# Minibinder design against a bacterial cytoplasmic protein

Target, a cytoplasmic protein from bacteria: MEALFDPRDLLELAAARMPFGKYRGWLLIDLPEPYVVWFARQGFPEGKLGRMLQALYEIKANGLEALFDPLREPFRPHEKRR

Starting minibinder: NELFEEVKAAAKKIAKKVLKKIKNEGFSAGANAAEVKDLKKVAKKLAAGDYGDDEEALLNDADMFLYYLEQAIDDPEEFISELRPRIEELEKQ

The two are predicted to dock like this:
């Protein structure tokens, strides 16, 4: 995970939305884990979307979803908890 | 069930047409190489039609196909207008 990410890519991941399928329009980071696993079995797309889905898969598989908590909502100094 | 088979058949037909168009005419000048690979990959899956009764897989691939189609080819509207309404109708079931 750490070795695979440009910080800009992580920020992009936190803001990205699914552009097709059953969960079109959902934030990628909100996708149900079974759906992300299903994508892993089918093979991730090759482009930027595929890289983001693969990163999401790895984050979910390692139990690191809290990494997204400060990134889900743009800076709001007192609103966000981890 | 009948709508599922119709969407599967339409997706197969349209995917074959798009693959032929790409072979004969190439892609949009602004197309990203990875997105073209993704379009070809999903179009080949739709053209093969090996979905059985798996509606979720068909809908995912068909919607993915339309997404990449808009990115990768010139004059995509003909294909989109034929396929998208059928996909949307199946999704409402």
């Amino acid at each position: 995970m750490e070795a695979l990410f440009d910080p800009r890519d992580l920020l992009e991941l936190a803001a990205a939305r699914m552009p097709f399928g059953k969960y079109r329009g959902w934030l990628l980071i909100d996708l149900p884990e079974p759906y992300v696993v299903w994508f892993a079995r089918q093979g991730f797309p090759e482009g930027k979307l595929g890289r983001m889905l693969q990163a999401l898969y790895e984050i979910k598989a390692n139990g690191l979803e809290a990494l997204f908590d400060p990134l889900r909502e743009p800076f709001r100094p007192h609103e966000k908890r981890r | 069930n009948e709508l599922f088979e119709e969407v599967k058949a339409a997706a197969k037909k349209i995917a074959k047409k798009v693959l032929k168009k790409i072979k004969n005419e190439g892609f949009s000048a602004g197309a990203n190489a990875a997105e073209v690979k993704d379009l070809k990959k999903v179009a080949k899956k739709l053209a093969a039609g090996d979905y059985g009764d798996d509606e979720e897989a068909l809908l995912n691939d068909a919607d993915m196909f339309l997404y990449y189609l808009e990115q990768a080819i010139d004059d995509p509207e003909e294909f989109i207008s034929e396929l998208r309404p059928r996909i949307e109708e199946l999704e409402k079931q």

All structures and binding effects described here were computed, and none was measured.

Round 1. The starting binder received D38K in helix 2 and A57G, N60M and Y67T in helix 3. Asp38 had hydrogen-bonded to the backbone of target Glu46 and Gly47, Asn60 to target Tyr35, and Tyr67 had rested on target Pro19 and Phe20. Ala57 had no stable partner. The variant underperformed in silico and had no reliable pose, possibly because several contacts were disturbed at once.

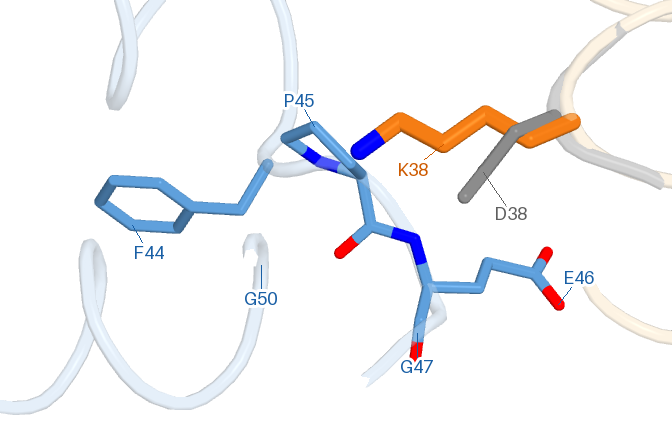
D38K overlaid on the parent pose near target Pro45, Glu46 and Gly47, with the old side chain gray, the new one orange and target residues blue. In every panel, a dashed line is a polar contact in that particular model; only those that persist from model to model count as bonds in the text.

Round 2. K37M replaced a helix 2 lysine lying against target Glu46, while E56K and Y68F changed helix 3 residues that grazed target Lys22 and Pro45/Leu49, respectively. Predicted binding was reduced, and the pose was uncertain. Losing a positive charge beside Glu46 may have contributed.

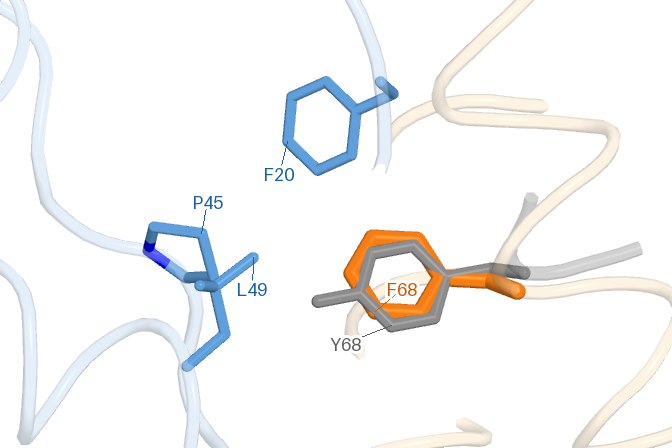
Y68F near target Phe20, Pro45 and Leu49.

Round 3. D38H, N60R, Y68S and E91T altered the binder's contacts with target Pro45–Gly47, Tyr35/Trp38, Pro45/Leu49 and Arg24, in that order. The last was a salt bridge from helix 4. The calculation disfavored the set and placed it without confidence. Arginine may have been too long for the space beside Trp38.

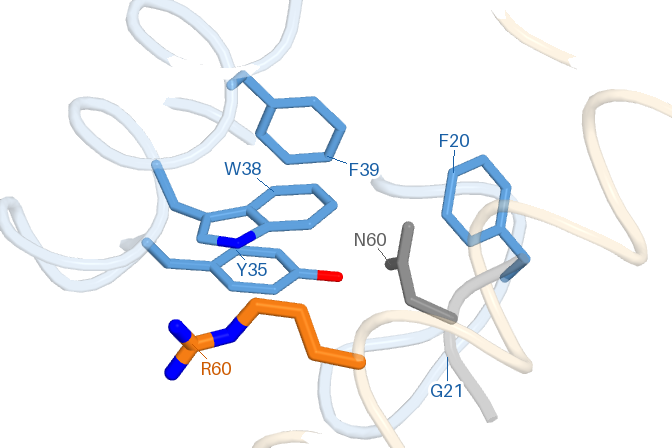
N60R near target Tyr35, Trp38 and Phe39.

Round 4. K41E, A57I, M64F and Y67L were combined. Binder Lys41, in helix 2, had brushed target Gln42–Phe44, and Ala57 had been free. In helix 3, Met64 had lain against target Phe20 and Phe39, and Tyr67 against Pro19 and Phe20. The variant was predicted to bind worse, with no dependable pose. Keeping positions 64 and 67 hydrophobic was not enough here, perhaps because shape also mattered.

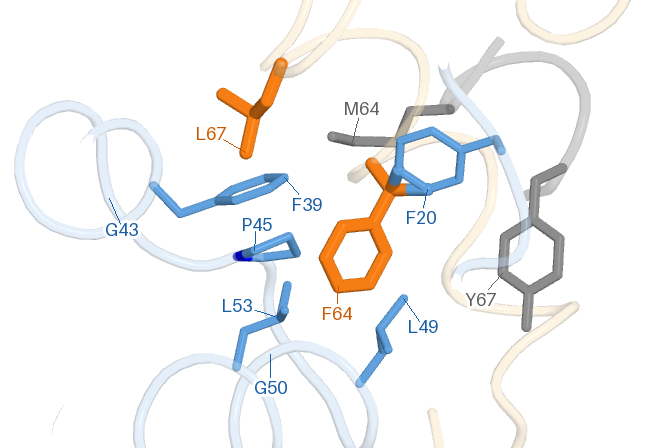
M64F and Y67L near target Phe20, Phe39 and Pro45.

Round 5. D38L, N60V and M64V put branched hydrocarbon side chains where the binder had met target Pro45–Gly47, Tyr35/Trp38 and Phe20/Phe39. Predicted binding fell, and no convincing pose emerged. These side chains cannot hydrogen-bond, and valine probably lacked methionine's reach.

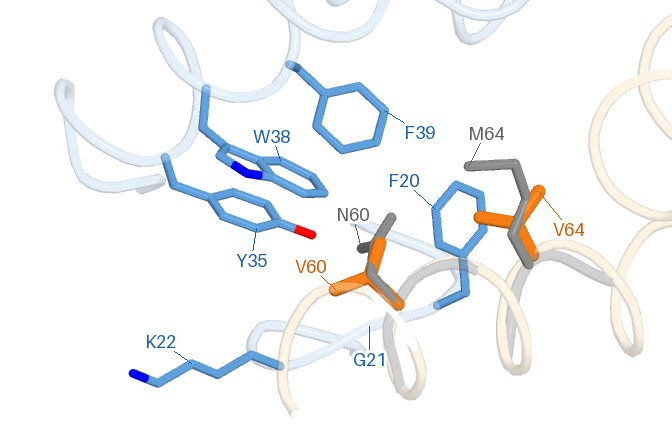
N60V and M64V overlaid on the parent pose near target Phe20, Tyr35, Trp38 and Phe39.

Round 6. N60M, D63N and Y68W all lay in helix 3. Binder Asp63 had touched target Phe20, hydrogen-bonded to the Gly21 backbone and paired with Arg24. Asn60 had bonded to target Tyr35, and Tyr68 had skimmed Pro45 and Leu49. The combination underperformed in silico. With its pose unresolved, the cause remained unclear.

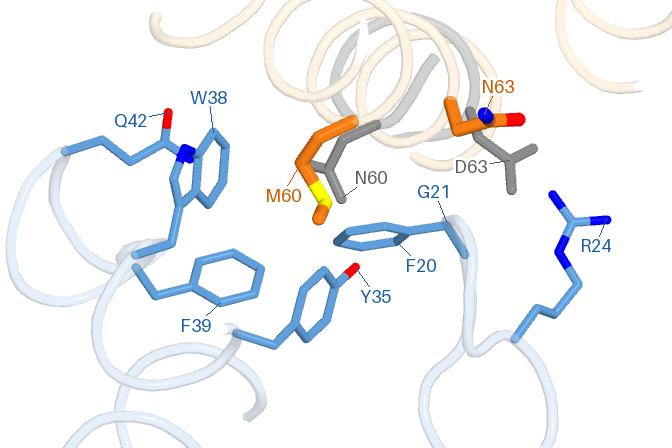
N60M and D63N near target Gly21, Arg24, Tyr35 and Trp38.

Round 7. K41Y and K45T replaced helix 2 lysines lightly touching the target around Gln42. M64W enlarged the residue against target Phe20 and Phe39, and E91Q neutralized the partner of target Arg24. The calculation disfavored the variant and gave no trustworthy pose. Tryptophan may have crowded the target's aromatic rings.

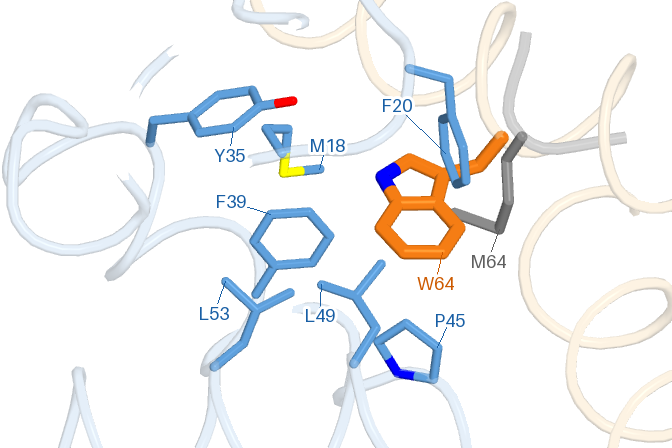
M64W near target Phe20, Tyr35 and Phe39.

Round 8. D38Y and Y67V changed binder residues seated on target Pro45–Gly47 and Pro19/Phe20, while E56M and Y68M changed marginal contacts with Lys22 and Pro45/Leu49. The design was predicted to bind worse and could not be placed reliably. Valine likely covered less of Pro19 and Phe20 than a flat ring did.

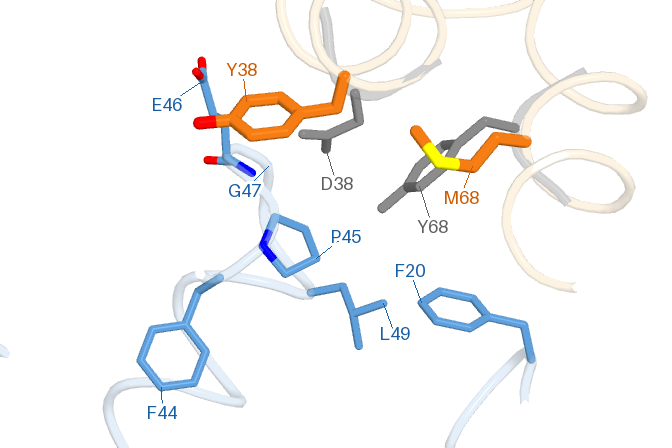
D38Y and Y68M overlaid on the parent pose near target Pro45, Glu46 and Leu49.

Round 9. K45E, D63E, M64F and Y68E were made at binder positions facing target Gln42, Phe20/Gly21/Arg24, Phe20/Phe39 and Pro45/Leu49, respectively. Predicted binding was reduced, with the pose in doubt. A carboxylate beside the nonpolar Pro45 and Leu49 could have been costly.

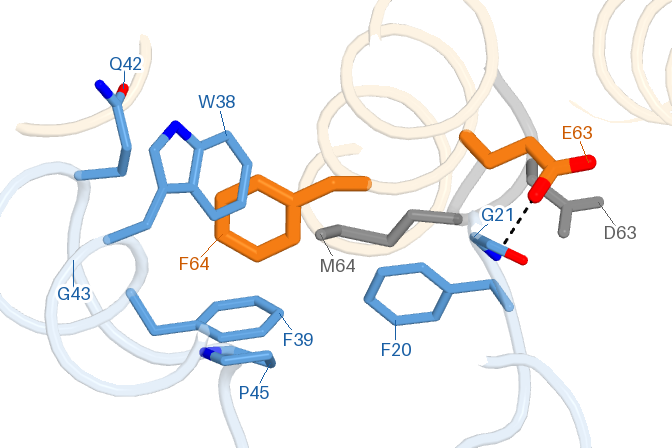
D63E and M64F near target Phe20, Gly21 and Phe39.

Round 10. E56L, M64N, Y67I and E91Q came next. Binder Met64 and Tyr67 had shared target Phe20, Glu56 had grazed Lys22, and Glu91 had paired with Arg24. The variant underperformed in silico without a settled pose, so the starting design remained the parent sequence. Short, polar asparagine was probably a poor match for target Phe20 and Phe39.

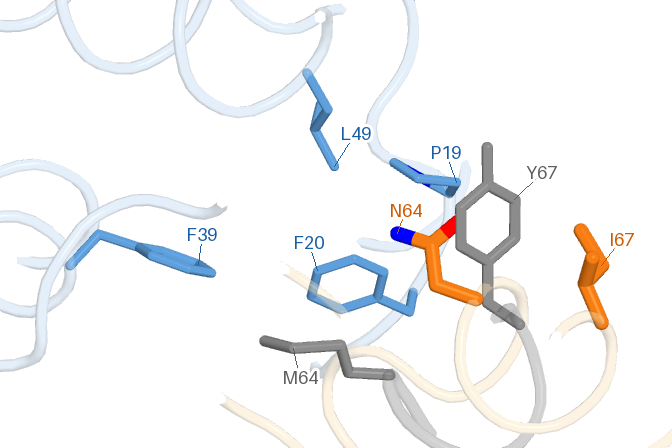
Y67I and M64N overlaid on the parent pose near target Pro19, Phe20 and Phe39.

Round 11. D38N neutralized the binder aspartate on target Pro45–Gly47, while D61L and A72N changed helix 3 residues with no stable target contact. Predicted binding was greatly improved, and this became the parent sequence. Asn38 kept the packing and the bond to the Glu46 backbone, Leu61 lay against target Trp38, and Asn72 stayed unengaged. Binder Met64 also reached target Trp38 and Pro45, and Lys45 bonded to the Gln42 backbone. Binder Asn60 lost its bond to Tyr35, and Asp63 its Phe20 contact and Gly21 bond. Covering Trp38 and removing a negative charge near Glu46 plausibly helped, though neither was tested alone.

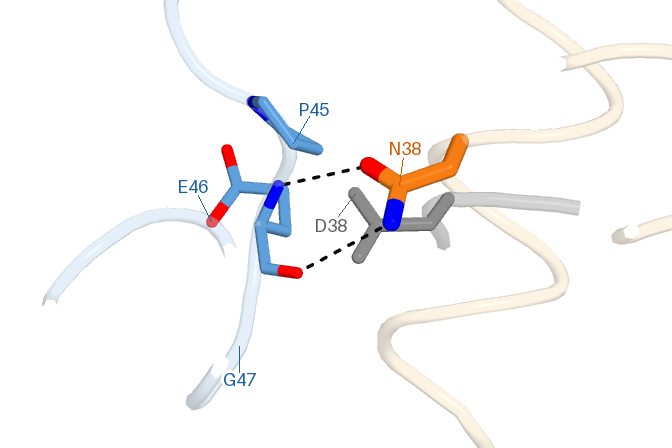
D38N beside target Pro45, Glu46 and Gly47.

Round 12. A34Q, K41L, A57V and Y67P were applied to the new parent sequence. Binder Ala34, in helix 2, had touched target Glu46, and Lys41 had formed a salt bridge with it. Ala57 had grazed target Trp38, and Tyr67 had covered Pro19 and Phe20. The calculation strongly disfavored the variant and found no reliable pose. Leucine could not keep the salt bridge, and proline may have distorted helix 3.

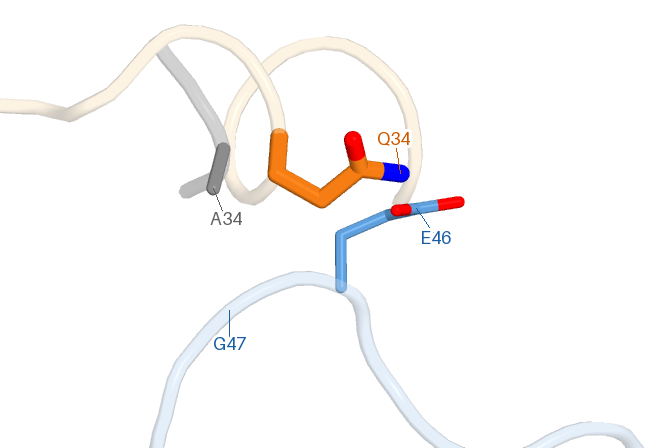
A34Q overlaid on the parent pose near target Glu46 and Gly47.

Round 13. A34E and K37H changed binder residues against target Glu46, K45R the lysine bonded to the Gln42 backbone, and D63S the aspartate against Gly21. Predicted binding was essentially unchanged, and the parent sequence was kept. Glu34 formed a salt bridge with target Arg51, His37 stayed on Glu46, Arg45 bonded to Gln42, and Ser63 only skimmed Phe20 and Gly21. Gains and losses may have cancelled.

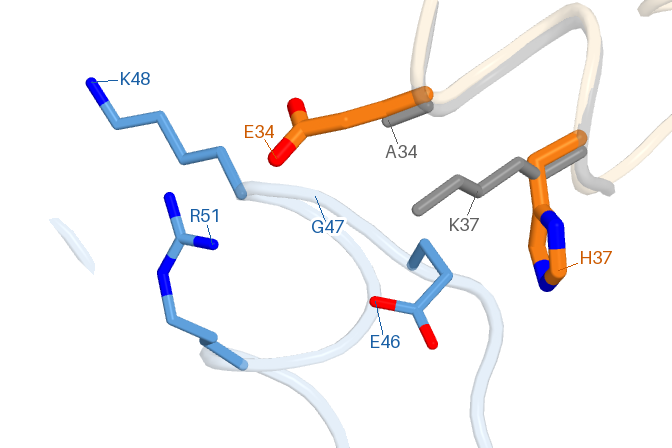
A34E and K37H near target Glu46, Gly47 and Arg51.

Round 14. A57R, D63E and E91A replaced binder residues that had grazed target Trp38, lain against Gly21 and brushed Lys22, respectively. The variant was predicted to bind much worse. Arg57 only skimmed Trp38 and Gln42, Glu63 stayed on Gly21, and Ala91 had no lasting contact. Binder Tyr68 gained target Phe20, but Lys45 lost its Gln42 backbone bond and Met64 lost Pro45. The bulky arginine may have shifted the binder.

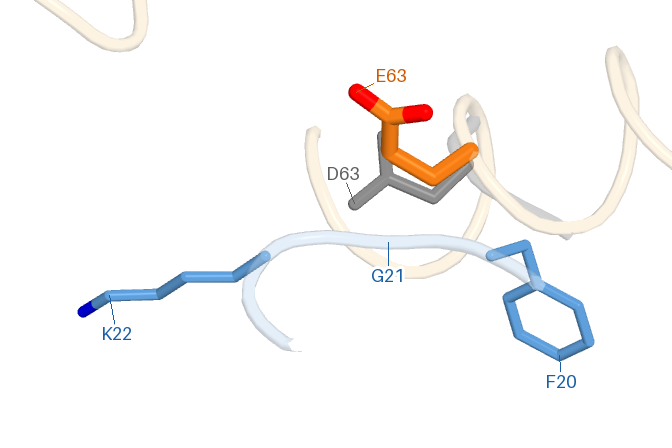
D63E near target Phe20, Gly21 and Lys22.

Round 15. K45D, L61M and Y67M altered the binder's bond to the target Gln42 backbone and its packing on Trp38 and Pro19/Phe20. The design underperformed by a wide margin in silico, with an uncertain pose. Aspartate cannot donate a hydrogen bond to a backbone carbonyl, and methionine may have substituted poorly for the tyrosine ring.

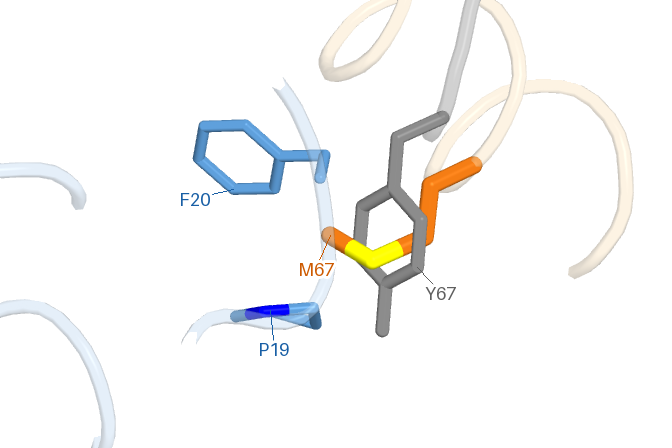
Y67M near target Pro19 and Phe20.

Round 16. N38D restored the aspartate at target Pro45 and Glu46, D63E lengthened the residue on Gly21, and M64I replaced the methionine spanning target Phe20, Trp38, Phe39 and Pro45. Predicted binding dropped sharply, and no credible pose was found. Repulsion from Glu46 and isoleucine's shorter, branched shape were both plausible causes.

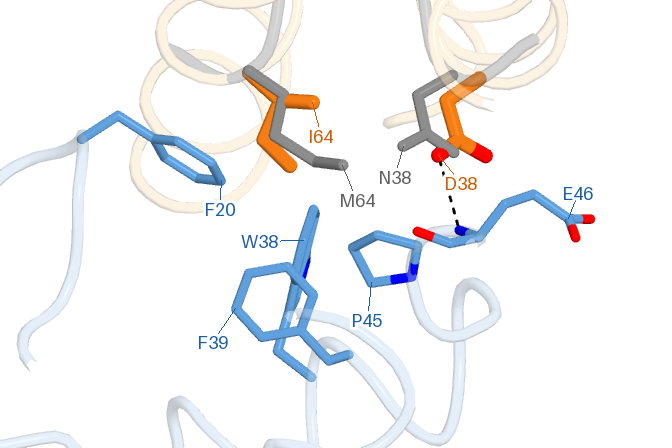
M64I and N38D near target Phe20, Trp38, Phe39, Pro45 and Glu46.

Round 17. K37R and K41R replaced the binder lysines that had touched and salt-bridged target Glu46, respectively. E56Y changed a glutamate by then without a stable contact, and D63H the aspartate against target Gly21. The variant outperformed the parent sequence in silico and replaced it. Arg37 took over the Glu46 salt bridge, and Arg41 bonded to the target Phe44 backbone. Tyr56 lay against target Tyr35 and Trp38 and bonded to the Tyr35 backbone. His63 stayed on Gly21, and binder Tyr68 gained Phe20. Added aromatic packing and arginine's hydrogen bonding probably helped, but their shares could not be separated.

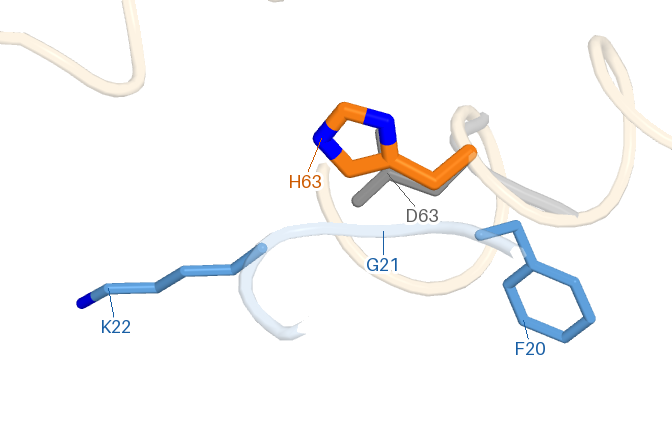
D63H near target Phe20, Gly21 and Lys22.

The best design carried the substitutions of rounds 11 and 17. It had a confidently modelled interface and was predicted to bind far better than the start.

Final minibinder: NELFEEVKAAAKKIAKKVLKKIKNEGFSAGANAAEVRNLKRVAKKLAAGDYGDDEYALLNLAHMFLYYLEQNIDDPEEFISELRPRIEELEKQ

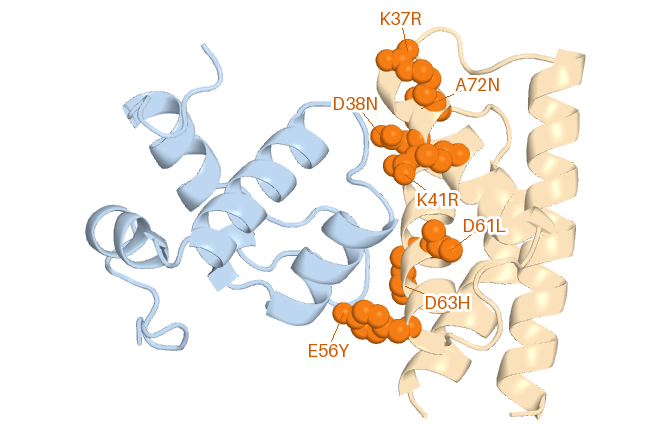
The final complex, with the target pale blue, the binder pale orange and side chains that differ from the start as orange spheres.

The predictions favored a binder whose helix 3 covered the target's aromatic patch. Flexible, unbranched Met64 lay among target Phe20, Trp38, Phe39 and Pro45. Hydrophobic Leu61, small Ala57, compact polar Asn60 and aromatic Tyr56 gathered around target Trp38, while the rings of Tyr67 and Tyr68 covered target Phe20.

On helix 2, the calculation favored neutral or positive hydrogen-bond donors facing the target's Gln42–Glu46 stretch: asparagine at 38 and long basic side chains at 37, 41 and 45.

The predictions argued against acids at binder positions 38, 41 and 45, glutamate at 63, larger residues at 57, and replacing Asn60, Met64, Tyr67 or Tyr68. Every round combined substitutions, so these preferences remain inferences from groups of changes.